# Mutations in a nanobody directed at a Dam-replacing protein HTH domain

The target was the Dam-replacing protein HTH domain-containing protein from Eubacteriales, possibly a single domain of it: MSTLNRNTWIEDVFDCLIKIEGAIFSLDDVYQFETHLSKLHPNNRNVKAKIRQQLQFLRDDGKLEFVNDYGTYRKLF

The starting nanobody, numbered sequentially along its chain: QVQLQESGGGLVQAGGSLRLSCTTSGLSLGNTRLSWFRQAPGEEREFVGAIHRILGLTDYADSVKGRFTISRDNAKNTFYLQMNSLKTEDTAVYYCAAGEPFAKGRAERYDYWGQGTQVTVSS

Predicted complex (target, then binder):
């Protein structure tokens, strides 16, 4: 038996941040995982929008902060 | 380096409860997924549940939802499996495992395993 969604979106986006080097990263750094995230979540038709949404949730959960409103972030973990 | 050690297994009556512990050492930031698996004689290893080490989010196999709870104590480098309302079909060797990013219910994505602890549920 197989499921289409093995992990939640927030977990998978967070794990992308683990694989990005450095405390500061860009939205484009996370977008490099777009194909990978699409395979993990095949029912989603706009992965980039979902990534942005999850980064907002991670900010609200205290795992990162927005350095600016233009796609630059700082890890708080 | 990475070491996992289960404890808390034993014999318990159906309907009873048991808490397993997994003490970890040597985990890196990349070991974000901590999971329990189980294996009954003659069967493949089965996913039981997982906790994201950093986010604290949990997930459970349908067969144990509502009965089993995973929690963690990061100060003690330990995570737990609380098993309630145990059934005879829960009889198995239980393993804790630590995995890479994106690992969840897939045993092949877990690099580090404990030795296992036996849980036997009698009727």

All structures and outcomes described here were computed, and none was confirmed by experiment.

Step 1. For the binder mutations Thr32→His and Asp59→Glu, the predicted binding outlook was strongly negative. In CDR1, Thr32 had hydrogen-bonded to target Asp15 and rested against Ile18, whereas histidine only grazed them, and neighbouring binder Arg33 lost its salt bridges. In CDR2, Glu59 gave up a faint contact with target Arg6. The two effects could not be separated.

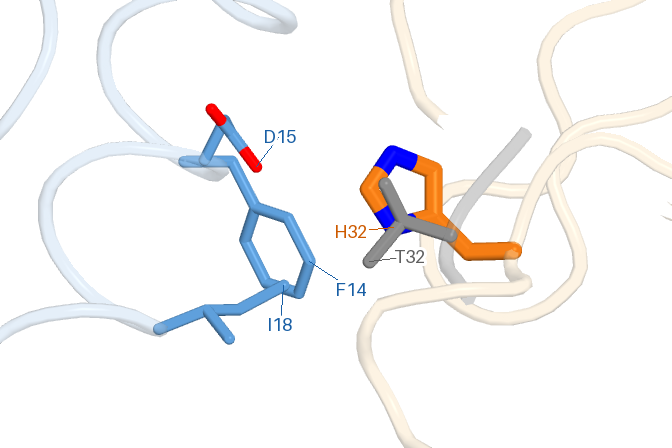
Thr32→His beside target Phe14, Asp15 and Ile18, with the old side chain gray, the new one orange and target residues blue. In every panel, a dashed line is a polar contact in that particular model; the text follows the consensus of the predictions, so the two can differ.

Step 2. With Gly30→Asp, the target was expected to be held about as tightly as before. Both residues merely brushed target Ile18 from CDR1, and the starting design remained the reference.

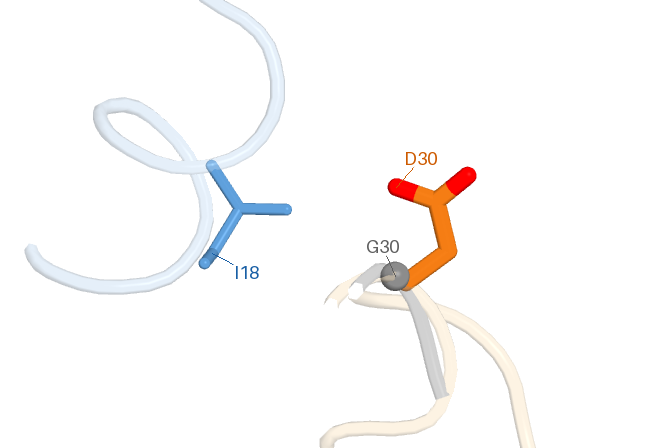
Gly30→Asp beside target Ile18.

Step 3. When Ile54→Tyr and Ala107→Val were introduced, the computed verdict for binding was improvement, and both entered the reference. In CDR2, Tyr54 kept isoleucine's contact with target Phe14 and added Ile18, while CDR3 position 107 made no lasting contact in either form. The broader ring plausibly covered more of this hydrophobic helix face, although neither mutation was tested alone.

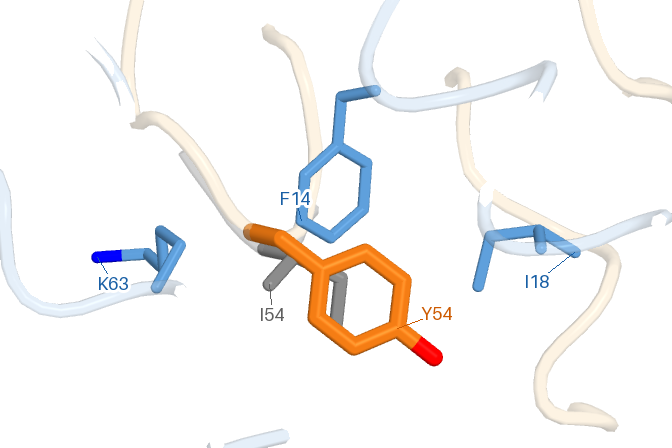
Ile54→Tyr beside target Phe14, Ile18 and Lys63.

Step 4. The His52→Thr variant's modelled binding fell far below that of the reference. In CDR2, His52 had lain against target Glu11 and Phe14 and hydrogen-bonded to Asp15. The variant could not be placed reliably on the target, perhaps because threonine was too short to do both jobs.

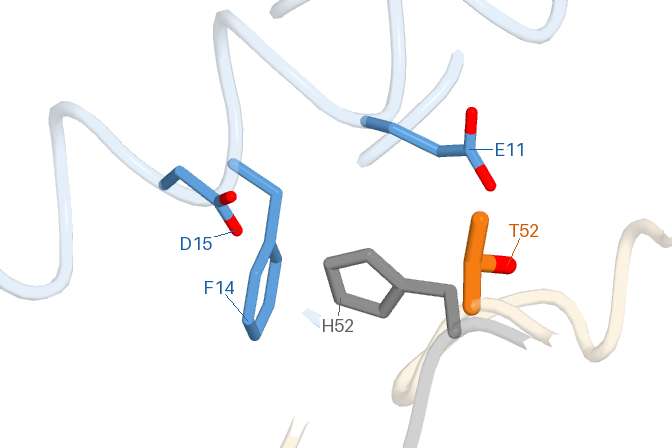
His52→Thr, laid onto the earlier pose, with target Glu11, Phe14 and Asp15.

Step 5. With Lys104→Gly included, the binder was predicted to outbind the reference, and the mutation was kept. In the reference, this CDR3 lysine only skimmed target Asp12 and Leu40, and glycine made a similarly faint contact with Asn7. The contacts did not explain the gain.

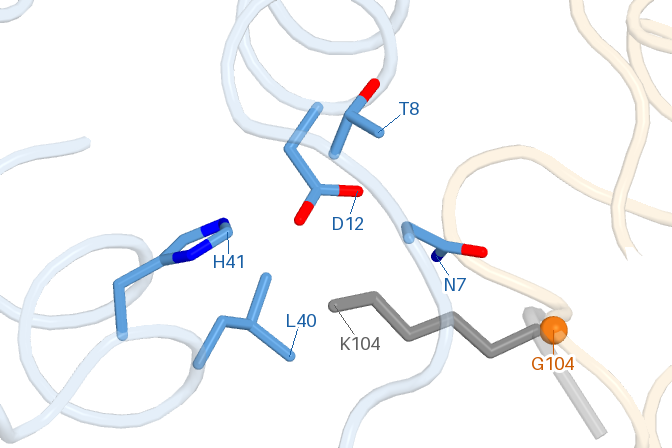
Lys104→Gly beside target Asn7, Thr8, Asp12, Leu40 and His41.

Step 6. The variant assessed next carried Phe102→Ile and Gly105→Pro, and its predicted binding was far weaker than the reference's. In CDR3, Phe102 had nestled among target Asp12, Asp15, Cys16, Lys19, His36 and Leu40, with backbone hydrogen bonds to Asn7 and Asp15. Isoleucine sustained none of this, although Pro105 settled against target Arg6. Losing the ring was the likelier cause, but proline may also have distorted the loop.

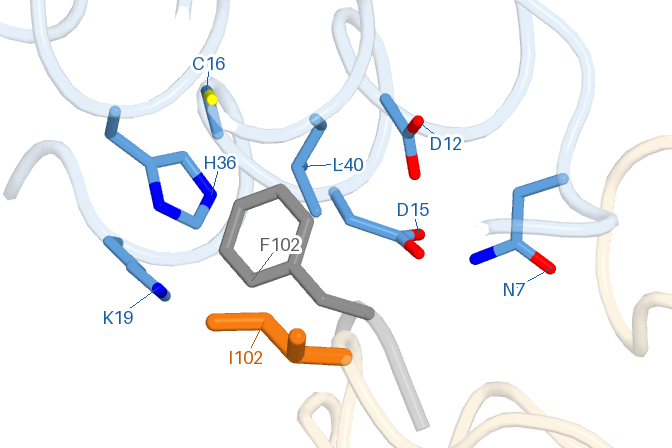
Phe102→Ile beside target Asn7, Asp12, Asp15, Cys16, Lys19, His36 and Leu40.

Step 7. For Ala103→Pro, the computed binding outlook was negative. Alanine's light touch on target Asn7 disappeared, binder Pro101 left target Lys19, and binder Thr32 and Tyr54 left target Ile18. Proline restricts the backbone, so it may have bent CDR3 in a way that unsettled the other loops.

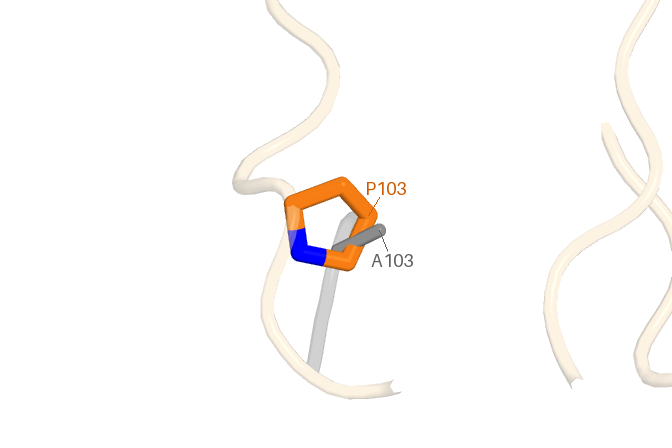
Ala103→Pro, with no target residue near enough to be drawn.

Step 8. With Leu55→Met, the target was expected to be held more weakly. This CDR2 leucine had packed against target Ile10, Glu11, Phe14 and Lys63. Methionine exchanged Glu11 for Leu58, suggesting that a branched side chain seated against Glu11 suited the patch better than a longer, more flexible one.

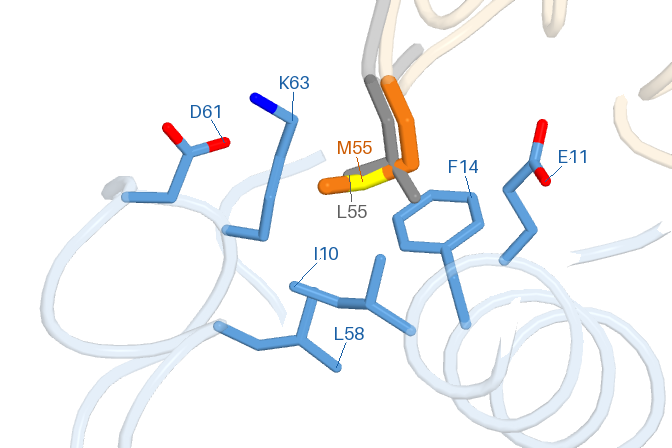
Leu55→Met beside target Ile10, Glu11, Phe14, Leu58, Asp61 and Lys63.

Step 9. When Arg33→His was introduced, the predicted verdict for binding was severe impairment. From CDR1, arginine had hydrogen-bonded to target Asn7 and formed salt bridges with Asp12 and Asp15. No trustworthy pose emerged for the variant, possibly because the shorter histidine could not reach this polar patch.

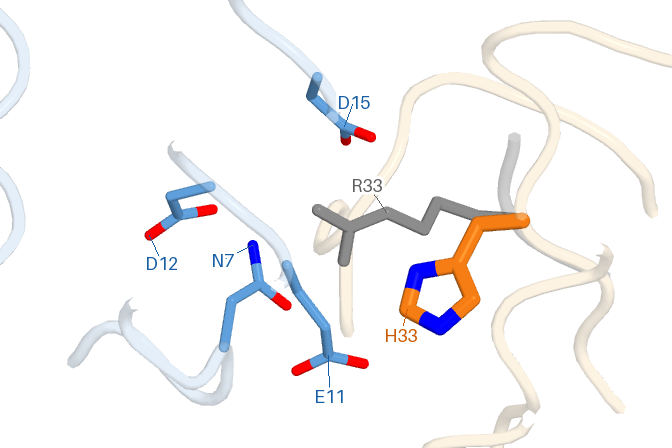
Arg33→His, laid onto the earlier pose, with target Asn7, Glu11, Asp12 and Asp15.

Step 10. The variant with Gly30→Asp and Leu57→Val paralleled the reference in modelled binding and was not retained. Position 30 still only brushed target Ile18, and the smaller valine in CDR2 preserved leucine's contact with target Glu11. Binder Phe102 lost its contact with target Lys19 at no evident net cost.

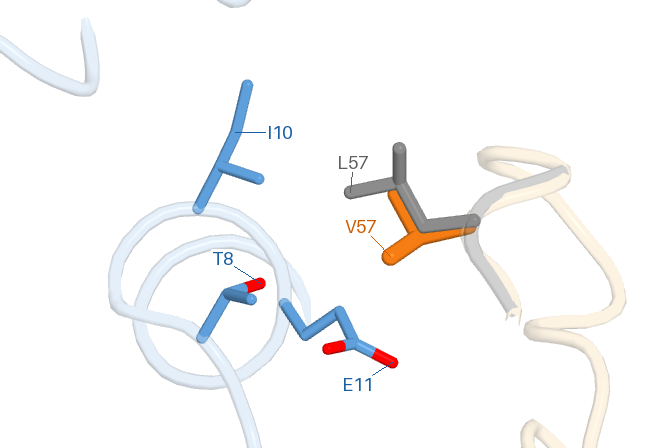
Leu57→Val beside target Thr8, Ile10 and Glu11.

Step 11. With Leu57→Phe and Phe102→Asn included, the binder was predicted to underperform the reference by a wide margin. Phe57 added target Ile10 to its Glu11 contact, but Asn102 offered only a hydrogen bond to target Asp12 and packing against Leu40. Binder Arg33 also lost its bond to target Asn7 and approached the like-charged Arg6. As in step 6, the missing ring at 102 was the probable cause, though it was not isolated.

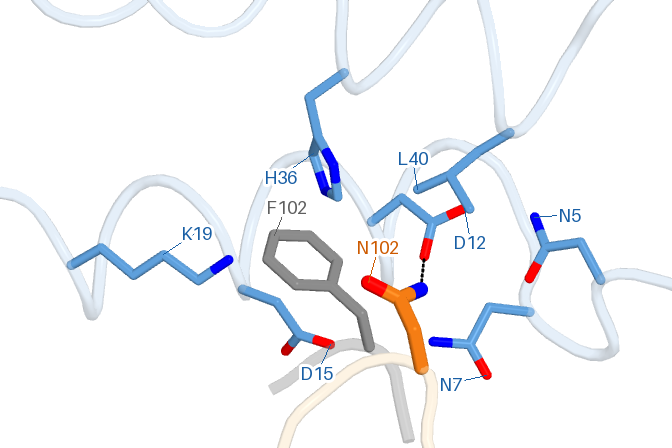
Phe102→Asn beside target Asn5, Asn7, Asp12, Asp15, Lys19, His36 and Leu40.

Step 12. The Arg33→Tyr variant was assessed here, and its computed binding was stronger, making it the new reference. Tyrosine kept the hydrogen bond to target Asn7 and both bonded to and lay against Glu11. The salt bridges to target Asp12 and Asp15 vanished, as did binder Thr32's contacts with Asp15, while binder Pro101 gained target Ile18. Reach and hydrogen bonding therefore seemed to matter more here than positive charge.

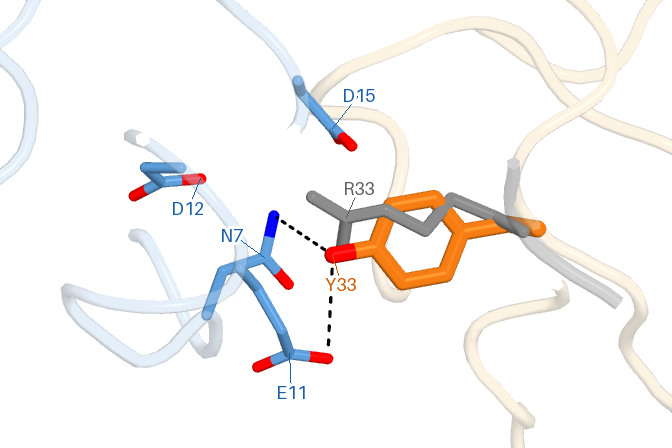
Arg33→Tyr beside target Asn7, Glu11, Asp12 and Asp15.

Step 13. For His52→Gly, the predicted binding outlook was strongly negative. Glycine had no side chain to cover target Glu11 and Phe14 or bond to Asp15, and the arrangement of the complex became uncertain. Together with step 4, this pointed to the histidine ring as an anchor.

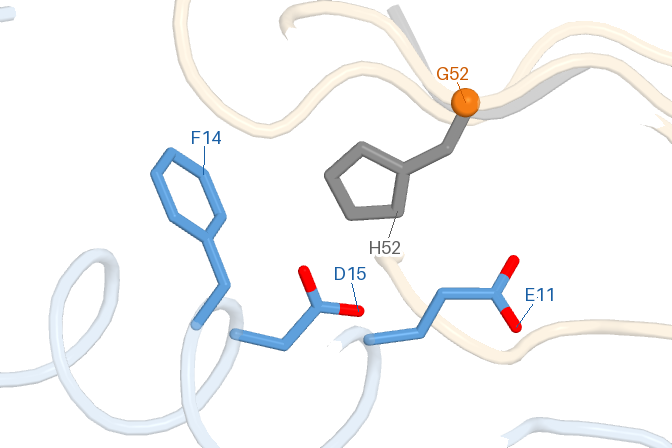
His52→Gly, laid onto the earlier pose, with target Glu11, Phe14 and Asp15.

Step 14. With Tyr33→Ile, the target was expected to be held far more weakly. Isoleucine lost both hydrogen bonds and scarcely reached target Glu11. The binder shifted, its Asp59 and Tyr60 losing contacts with target Arg6 as its framework Phe47 met target Leu4. A short nonpolar side chain apparently could not replace a long one with a hydrogen-bonding tip.

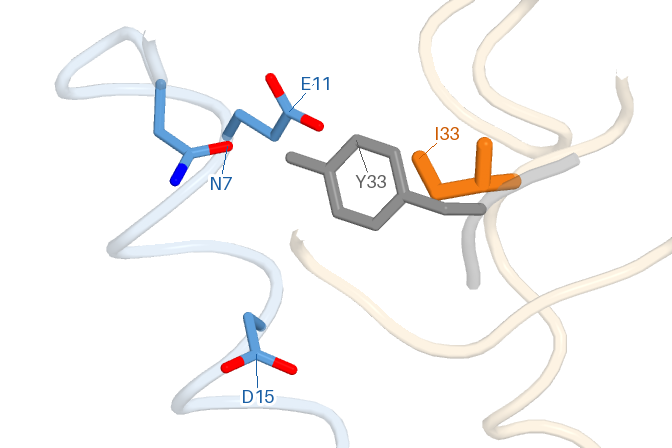
Tyr33→Ile beside target Asn7, Glu11 and Asp15.

Step 15. When Tyr54→Met and Asp59→Tyr were introduced, the modelled verdict for binding was impairment. Met54 stayed on target Phe14 but traded Ile18 for Phe77. Tyr59 still leaned on target Arg6 and gained a hydrogen bond to Asn7, but forfeited aspartate's salt bridge with Arg6. Either loss, or both, could have been responsible.

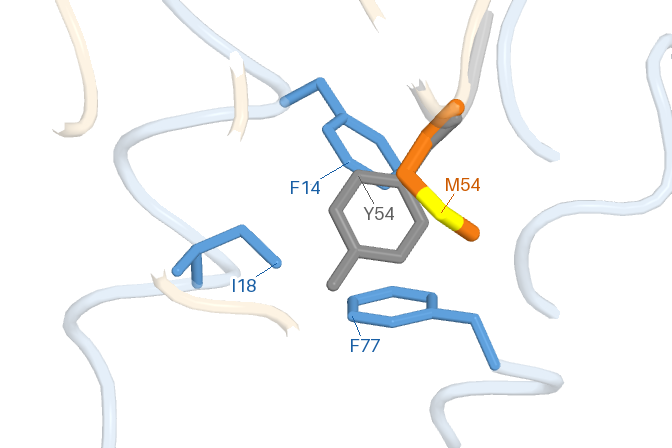
Tyr54→Met beside target Phe14, Ile18 and Phe77.

Step 16. The Leu55→Val variant's predicted binding paralleled that of the reference, which kept its leucine. Valine let go of target Ile10 and Lys63 but, unlike methionine, held both Glu11 and Phe14. Binder Thr32 regained its bond to target Asp15 and binder Leu57 reached target Thr8, which may have offset the smaller footprint.

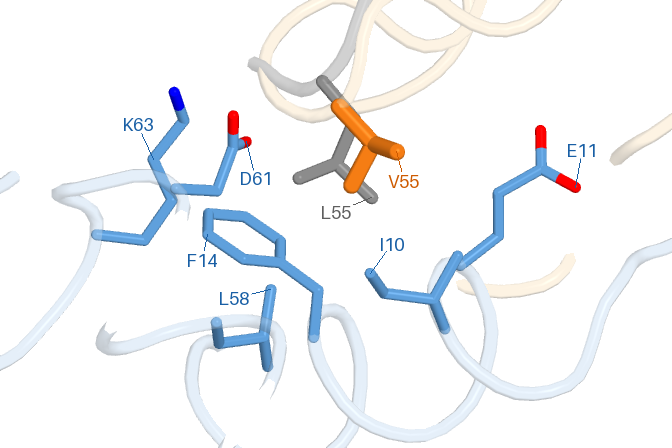
Leu55→Val beside target Ile10, Glu11, Phe14, Leu58, Asp61 and Lys63.

Step 17. With Gly30→Trp included, the binder was expected to track the reference closely, and glycine stayed. Tryptophan spread over target Ile18 and Lys19, where glycine had hardly made contact. As with aspartate, the position seemed indifferent to its side chain, and added contact brought no clear benefit.

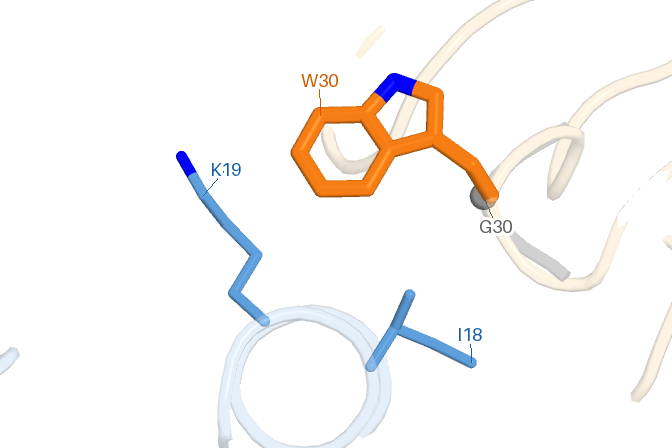
Gly30→Trp beside target Ile18 and Lys19.

Step 18. The Leu55→Glu variant was assessed, and its computed binding was far weaker than the reference's. It yielded no dependable pose. Glutamate would have set a negative charge against target Ile10 and Phe14 and next to acidic Glu11, a penalty that nearby target Lys63 presumably could not repay.

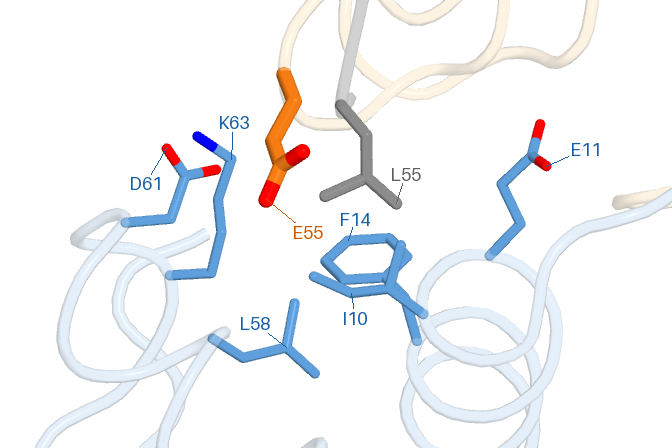
Leu55→Glu, laid onto the earlier pose, with target Ile10, Glu11, Phe14, Leu58, Asp61 and Lys63.

The best design was the reference from step 12, carrying Arg33→Tyr, Ile54→Tyr, Lys104→Gly and Ala107→Val. It was predicted to bind far better than the starting nanobody, through a confidently modelled interface.

Its sequence was: QVQLQESGGGLVQAGGSLRLSCTTSGLSLGNTYLSWFRQAPGEEREFVGAIHRYLGLTDYADSVKGRFTISRDNAKNTFYLQMNSLKTEDTAVYYCAAGEPFAGGRVERYDYWGQGTQVTVSS

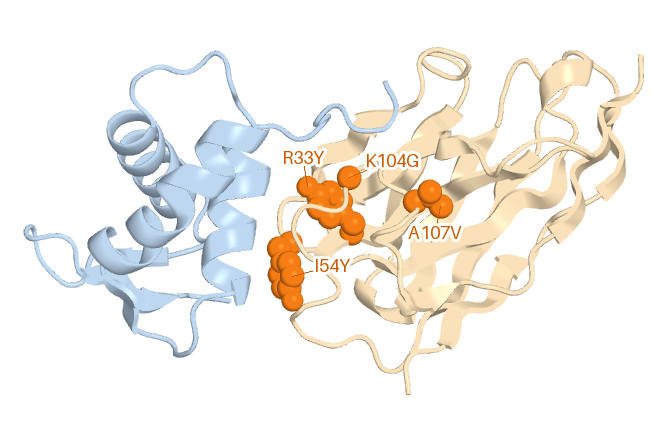
The final complex, with the target pale blue, the binder pale orange and side chains that differ from the start as orange spheres.

The predictions favored a binder that covered the target helix from Ile10 to Lys19 with rings and compact hydrophobic groups while hydrogen-bonding to its acids. Binder Tyr33 supplied a long donor for target Asn7 and Glu11, binder His52 a polar ring for target Phe14 and Asp15, and binder Phe102 an aromatic group among target Cys16, His36 and Leu40. Binder position 55 was best served by leucine or valine. Paired mutations also suggested tyrosine at 54, spanning target Phe14 and Ile18, and keeping threonine at 32 and aspartate at 59, the latter opposite target Arg6. Glycine was preferred to lysine at 104, while position 30 tolerated very different residues and 57 accepted valine.

The predictions disfavored shorter side chains at binder positions 33 and 52, methionine or a negative charge at 55, proline at 103, and both variants that lacked the ring at 102.